Mutational analysis of a minibinder against a PadR-family protein

The target was the transcription regulator PadR N-terminal domain-containing protein.

Target sequence: MEDKVLRKLFLGFIQIHILHHASEHPIFGLWMLEELKEHGYNISAGTLYPILHSMEADGLLRKEEQNVDGKIRKYYSTTEKGASVLKEARLKAYELFKEIKE

Starting binder sequence: MDELKKKLDKLDKLLEKLEKKDPSKISKKEVRELRRVYRKALDEQVKELRKWAANPDSEEGQKALKKADKYFDEVEKAYYRKERILKKVEAQ

Here is the predicted structure of the unmutated complex.
């Protein structure tokens, strides 16, 4: 069974990953799922997609829907607010790693 | 010209091979190769999305978006095929 405390921490780390990648290029759900699995996060679409929606609702991501040949695709990019949160998160992550790296 | 198509063709061949194989015979090296080949297809889509994001209203930007989207359903189906294989291997 997965530890509740560890799960909460990983959900936070996942949001930082999302902000980072969406600040470098538009992302989509399957791209982010595969990226997270490569970092060792075992996350399902059923968990990730609500996180993306919540982050968009919180103003951290903007969603762009594109109609390409009759199909609607959702792309996410980090907002100015999201970039500010990412900057703070980087600072805190760096300070944390330095303190506990041993 | 169509690097995404090339990557997807390679991916499809690998998926077909592994889907026919006894899951107990699929090696760790083959699992790593499947993830790597899938990732390379995603990387090609990202290249086009970057071009689109840089000049979204331009003819070049719209062309890049169409390239990224052209194979979106194929990449999505390949994702679930890959995950099915990996789950069968994990169950071993």
């Amino acid at each position: 069974m997965e530890d509740k405390v560890l799960r909460k921490l990983f959900l936070g780390f996942i949001q930082i990953h999302i902000l980072h990648h969406a600040s470098e290029h538009p992302i989509f759900g399957l791209w982010m799922l595969e990226e997270l699995k490569e970092h060792g996060y075992n996350i399902s679409a059923g968990t990730l997609y609500p996180i993306l929606h919540s982050m968009e609702a919180d103003g951290l991501l903007r969603k762009e829907e594109q109609n390409v040949d009759g199909k609607i695709r959702k792309y996410y990019s980090t907002t100015e607010k999201g970039a500010s949160v990412l900057k703070e998160a980087r600072l805190k992550a760096y300070e944390l790693f330095k303190e506990i790296k041993e | 010209m169509d690097e995404l198509k090339k990557k997807l063709d390679k991916l499809d061949k690998l998926l077909e091979k592994l889907e026919k194989k006894d899951p107990s015979k699929i090696s760790k090296k083959e699992v790593r190769e499947l993830r790597r080949v899938y990732r390379k297809a995603l990387d090609e889509q990202v290249k086009e999305l970057r071009k689109w994001a840089a000049n979204p209203d331009s003819e070049e930007g719209q062309k890049a978006l169409k390239k990224a989207d052209k194979y979106f359903d194929e990449v999505e189906k390949a994702y679930y095929r890959k995950e099915r294989i990996l789950k069968k291997v994990e169950a071993q």

All structures and effects on binding described here were computed, not measured.

1. Y79K ranked far lower than the starting design, which remained the parent sequence. In helix 3 of the binder, Tyr79 had rested against target Leu30 and Leu33, whereas the lysine variant could not be placed reliably on the target. A flexible, charged side chain was probably a poor substitute for a ring over these leucines.

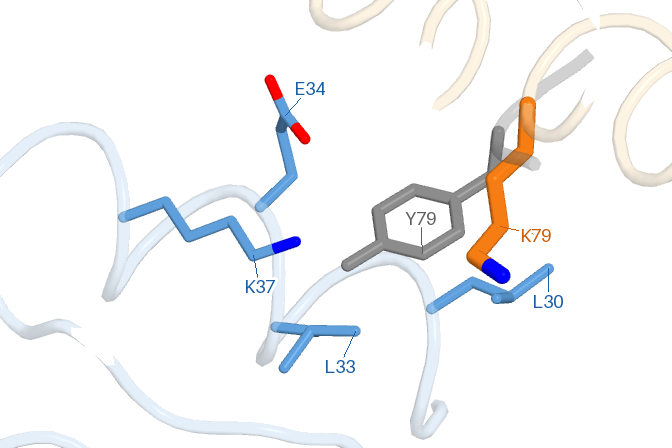
Y79K near target Leu30 and Leu33, with the old side chain in gray, the new one in orange and target residues in blue. Dashes in these pictures mark polar contacts in a single prediction; the text follows the consensus of the predictions, so the two can differ.

2. With W52N+D69F, predicted affinity rose sharply, and both mutations were carried forward. In helix 3, Asp69 had touched only target Val68, while Phe69 also reached Arg73 and Tyr75. In helix 2, Trp52 had lain against target Pro26 and Tyr75, but Asn52 merely grazed Tyr75. Binder Asp43 also gained a hydrogen bond to target Trp31. The broader packing of Phe69 offered a plausible explanation, although neither mutation was tested alone.

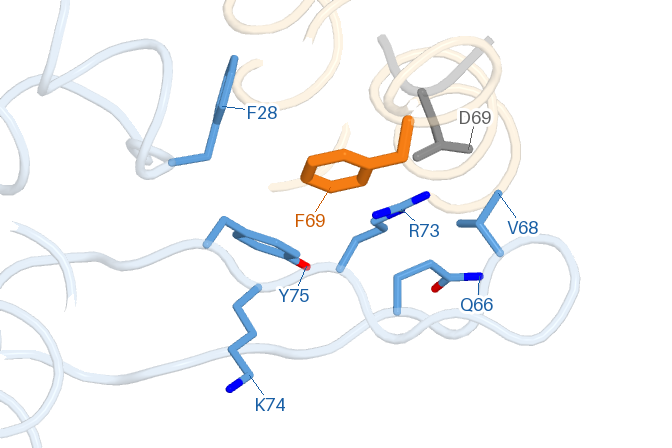
D69F beside target Val68, Arg73 and Tyr75.

3. Y38V+L42K+F72L left predicted affinity essentially unchanged and was not retained. In helix 2, Lys42 gave up the leucine's contacts with target Phe28, Leu30 and Trp31 but formed a salt bridge with Glu35, perhaps in compensation. The smaller Val38 still met target Glu34, and Leu72 in helix 3 preserved the contacts with target Phe28, Leu30 and Arg73.

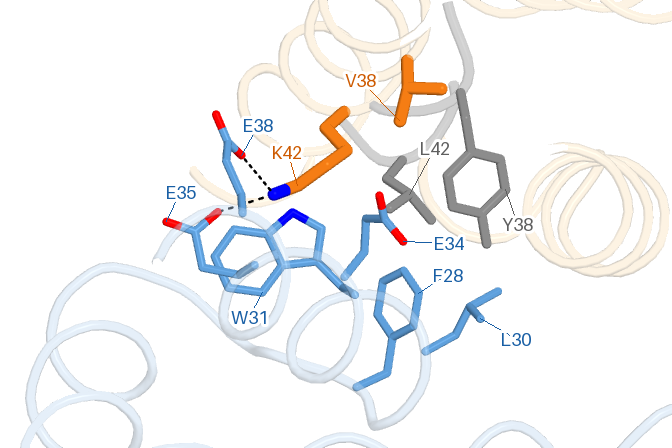
Y38V+L42K with target Trp31, Glu34 and Glu35.

4. R50H+F69M+E83I underperformed the parent sequence by a wide margin in silico and was discarded. His50 in helix 2 stayed against target His25 but lacked the arginine's hydrogen bond to the Glu24 backbone. Ile83 in helix 3 could not replace the glutamate's salt bridge to target Lys37. Met69 kept the ring's partners and added target Gln66, so the cost may have lain in the lost polar interactions, the lost ring or both.

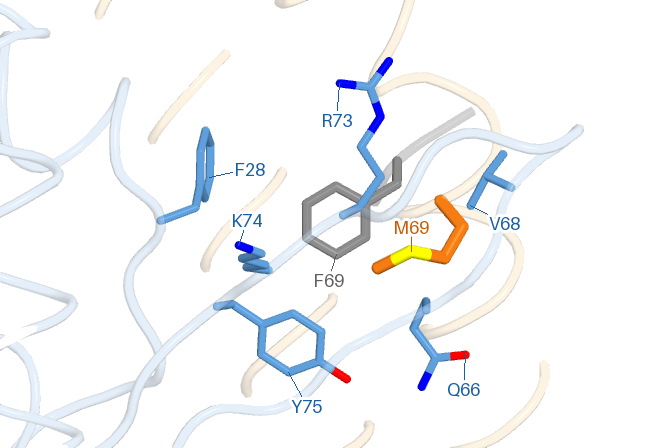
F69M among target Gln66, Val68, Arg73 and Tyr75.

5. F69I was expected to reduce affinity greatly, and the parent sequence was kept. Ile69 touched target Gln66 and Val68 but no longer reached Arg73 or Tyr75. This single mutation isolated the value of binder Phe69, suggesting that a flat ring spanned the arginine and tyrosine side chains in a way that a shorter, branched residue could not.

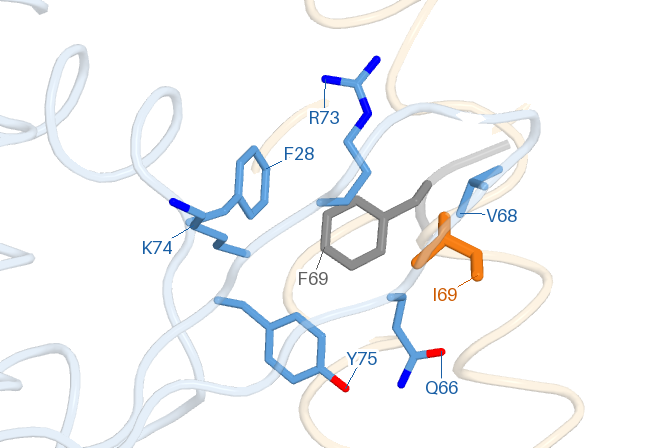
F69I near target Gln66, Val68, Arg73 and Tyr75.

6. Predicted affinity fell steeply with E76V, which was set aside. Glu76 in helix 3 had leaned on target Leu30, and the variant yielded no dependable binding arrangement. Valine might have seemed a natural partner for leucine, and the contacts did not explain the loss.

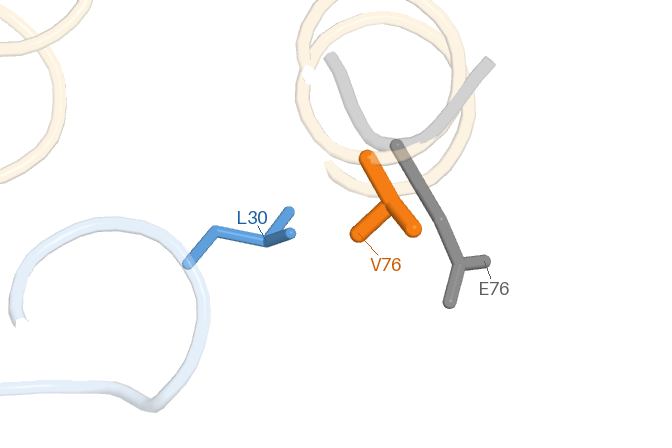
E76V, superimposed on the pose of the parent sequence, beside target Leu30.

7. Q45M+Y79R+Y80W ranked far lower than the parent sequence and was dropped. Previously, Gln45 in helix 2 had contacted target Phe28, binder Tyr79 had covered target Leu30, Leu33 and Lys37, and binder Tyr80 had brushed target Ala45. The variant's placement was uncertain. As with Y79K, a positive charge replaced the ring at position 79, which may have sufficed to disrupt the interface.

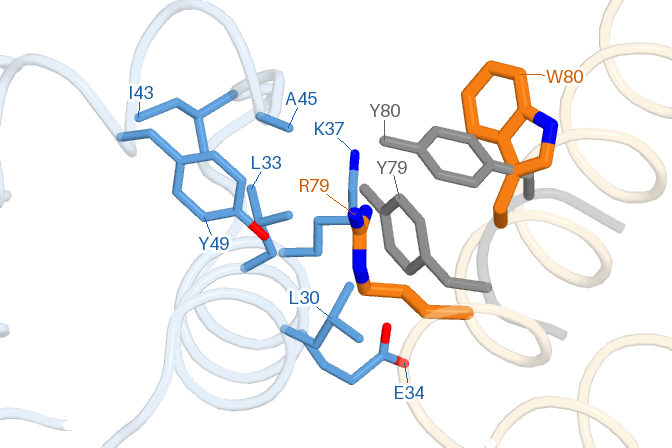
Y79R+Y80W, superimposed on the pose of the parent sequence, near target Leu30, Leu33, Lys37 and Ala45.

8. N52I+F69D+Y79L was expected to hurt binding severely and was not adopted. No reliable complex emerged. Binder Asn52 had made little contact, so the likelier causes were the removal of Phe69 from target Val68, Arg73 and Tyr75 and of Tyr79 from the target's leucine patch. Whether leucine alone could serve at position 79 remained unresolved.

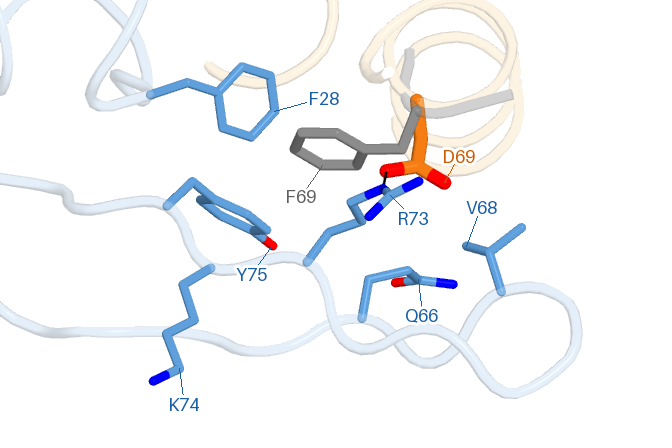
F69D beside target Val68, Arg73 and Tyr75.

9. L42F+R50N+F72M strongly underperformed in silico, leaving the parent sequence in place. Binder Leu42 and Phe72 had shared target Phe28 and Leu30, while binder Arg50 had hydrogen-bonded to the backbone of target Glu24. Crowding at position 42 or the shorter reach of Asn50 might have been responsible, but the modelled complex was too uncertain to distinguish among the mutations.

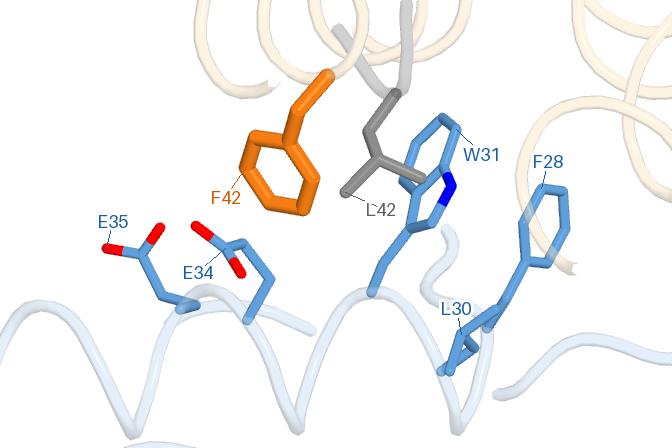
L42F with target Phe28, Leu30, Trp31 and Glu34.

10. K82N ranked higher and became part of the parent sequence. Lys82 in helix 3 had formed a salt bridge with target Glu34, whereas Asn82 made no persistent contact. However, binder Glu83 no longer sat close to the like charge of Glu34, and binder Arg39, Ala53 and Asp73 gained packing against target Glu34, Pro26 and Lys71, respectively. The benefit therefore appeared to be indirect.

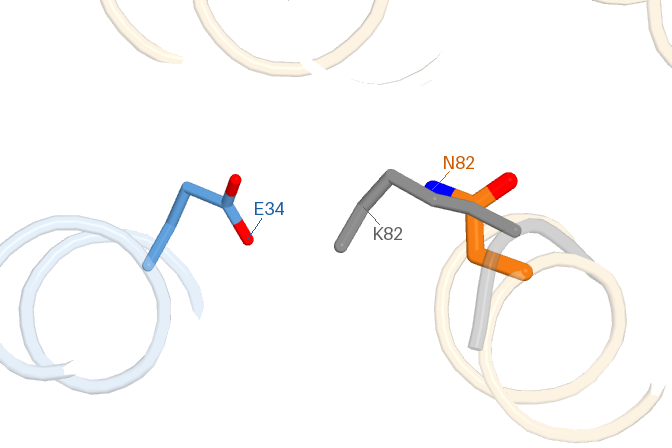
K82N near target Glu34.

11. R50Y+V75D+E83R caused a large fall in predicted affinity and was rejected. The variant had no well-defined position on the target. Binder Glu83 had paired with target Lys37, so arginine probably turned attraction into repulsion. Asp75 in helix 3 also put a charge where valine had skimmed target Leu30, and Tyr50 replaced the arginine lying against target His25.

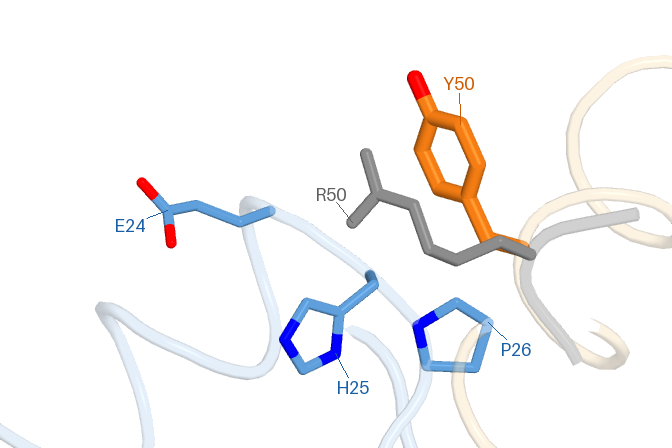
R50Y beside target Glu24, His25 and Pro26.

12. R35Y was expected to reduce affinity substantially, so arginine was retained. In helix 2, Arg35 had formed a salt bridge with target Glu34 and lain along Lys37, but Tyr35 made only glancing contact with either. The position seemed to need the charge and flexible reach that tyrosine lacked.

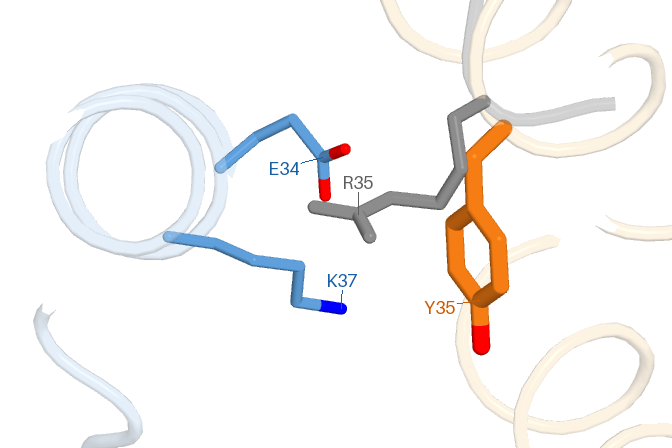
R35Y with target Glu34 and Lys37.

13. F69N+F72E+E83L ranked far below the parent sequence and was not carried forward. It removed the binder rings that had together covered target Phe28, Leu30, Val68, Arg73 and Tyr75, along with the salt bridge to target Lys37. No trustworthy arrangement was found, plausibly because asparagine and glutamate could not reproduce that nonpolar packing.

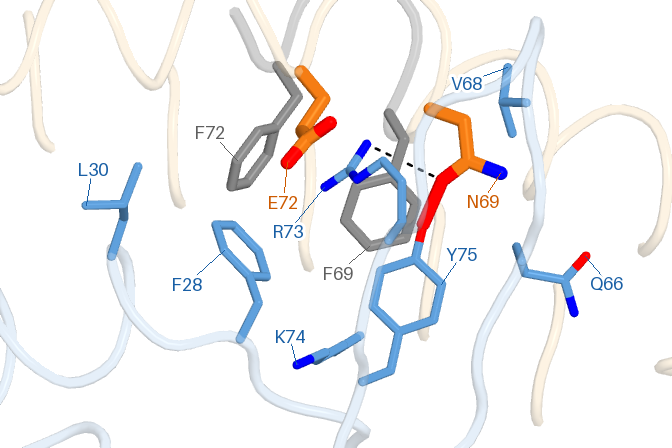
F69N+F72E near target Phe28, Leu30, Val68, Arg73 and Tyr75.

14. Y38F+F72Y ranked about level with the parent sequence, which was kept. Phe38 still lay against target Glu34, and Tyr72 maintained the contacts with target Phe28, Leu30 and Arg73. Removing one hydroxyl group and adding another apparently mattered little while both rings remained.

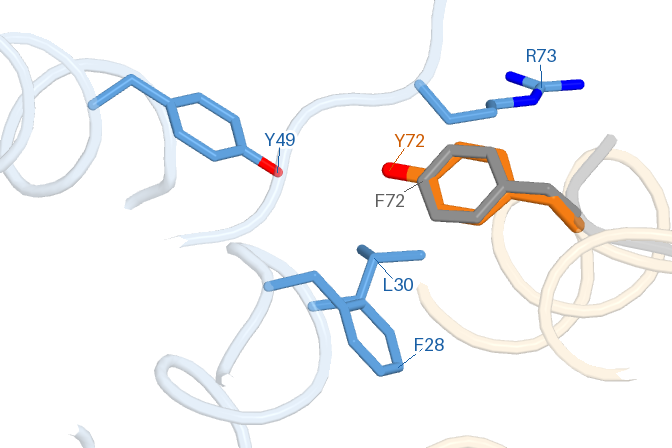
F72Y among target Phe28, Leu30, Tyr49 and Arg73.

15. L42Q+V46S+F72Y outperformed the parent sequence in silico and replaced it. Gln42 relinquished the leucine's contacts with target Phe28 and Leu30, stayed against Trp31 and Glu34, and hydrogen-bonded to Glu35 and the Trp31 backbone. Nearby in helix 2, Ser46 exchanged the valine's packing against target His25 and Trp31 for a hydrogen bond to Trp31, while binder Asp43 lost its own. Binder Arg35 and Arg39 added salt bridges to target Glu38 and Glu34, respectively. Since F72Y had been part of a neutral variant, this polar network was the likelier source of the gain, though no mutation was isolated.

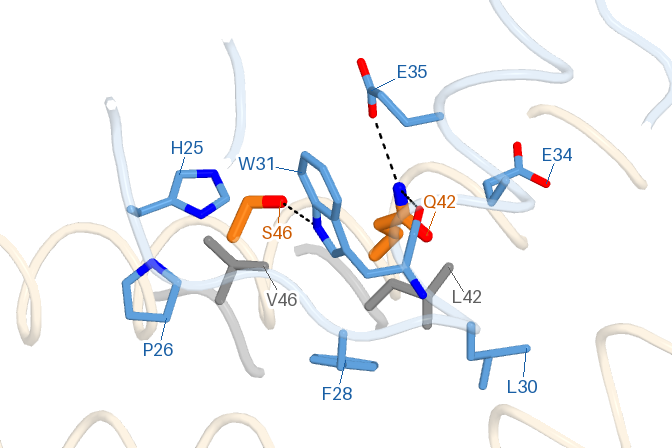
L42Q+V46S beside target His25, Trp31, Glu34 and Glu35.

16. With E76M+Y79R+Y80W, predicted affinity fell sharply, and the parent sequence stood. Binder Glu76 had contacted target Leu30, and binder Tyr79 had spanned target Leu30, Leu33, Glu34 and Lys37, with the neighbouring Tyr80 only marginally involved. The variant could not be positioned with confidence, as had happened when position 76 or 79 was mutated alone.

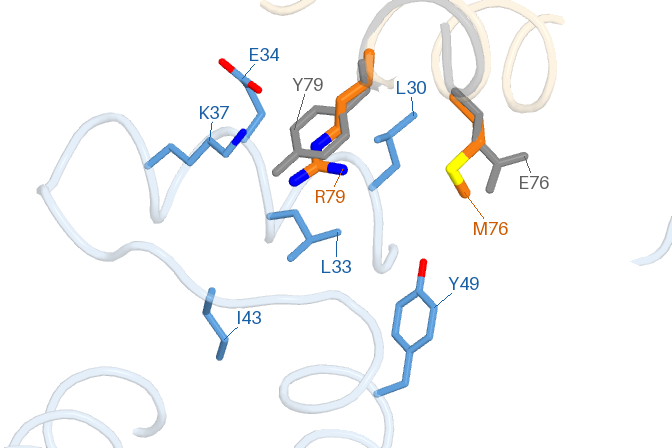
E76M+Y79R near target Leu30, Leu33, Glu34 and Lys37.

The best design overall carried L42Q+V46S+W52N+D69F+F72Y+K82N. It ranked far higher than the starting design, and its interface was predicted with confidence.

Final binder sequence: MDELKKKLDKLDKLLEKLEKKDPSKISKKEVRELRRVYRKAQDEQSKELRKNAANPDSEEGQKALKKAFKYYDEVEKAYYRNERILKKVEAQ

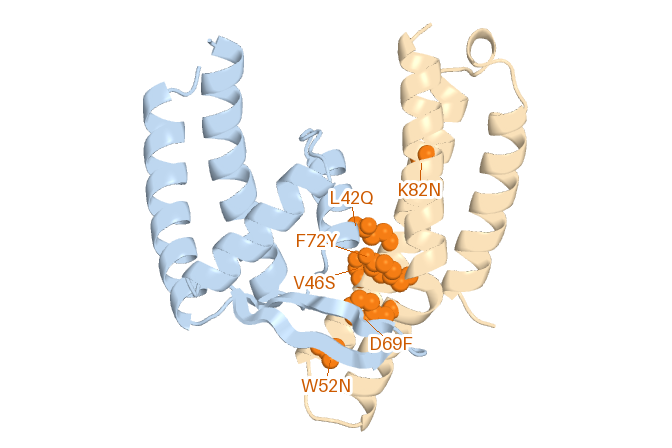
The final complex, with the target in pale blue, the binder in pale orange and the side chains that differ from the start as orange spheres.

The predictions favored aromatic packing along binder helix 3. Phe69 covered target Phe28, Val68, Arg73 and Tyr75, and Tyr79 covered target Leu30 and Leu33. Position 72 was more permissive, accommodating phenylalanine, tyrosine or leucine against target Phe28, Leu30 and Arg73. Glutamate was preferred to valine at position 76, and the binder's acidic Asp73 and Glu83 complemented the target's basic residues.

Along helix 2, the predictions favored a more polar face, with Arg35 and Arg39 opposite target Glu34, Glu35 and Glu38, and the hydrogen-bonding Gln42 and Ser46 beside target Trp31. Not every salt bridge was worth keeping, since asparagine outranked lysine at position 82 in helix 3. The clearest things to avoid were a branched aliphatic residue in place of Phe69 or Glu76, a positive charge in place of Tyr79, and tyrosine in place of Arg35. Replacing binder Arg50 or Glu83 was also disfavored, although that evidence came only from combined mutations.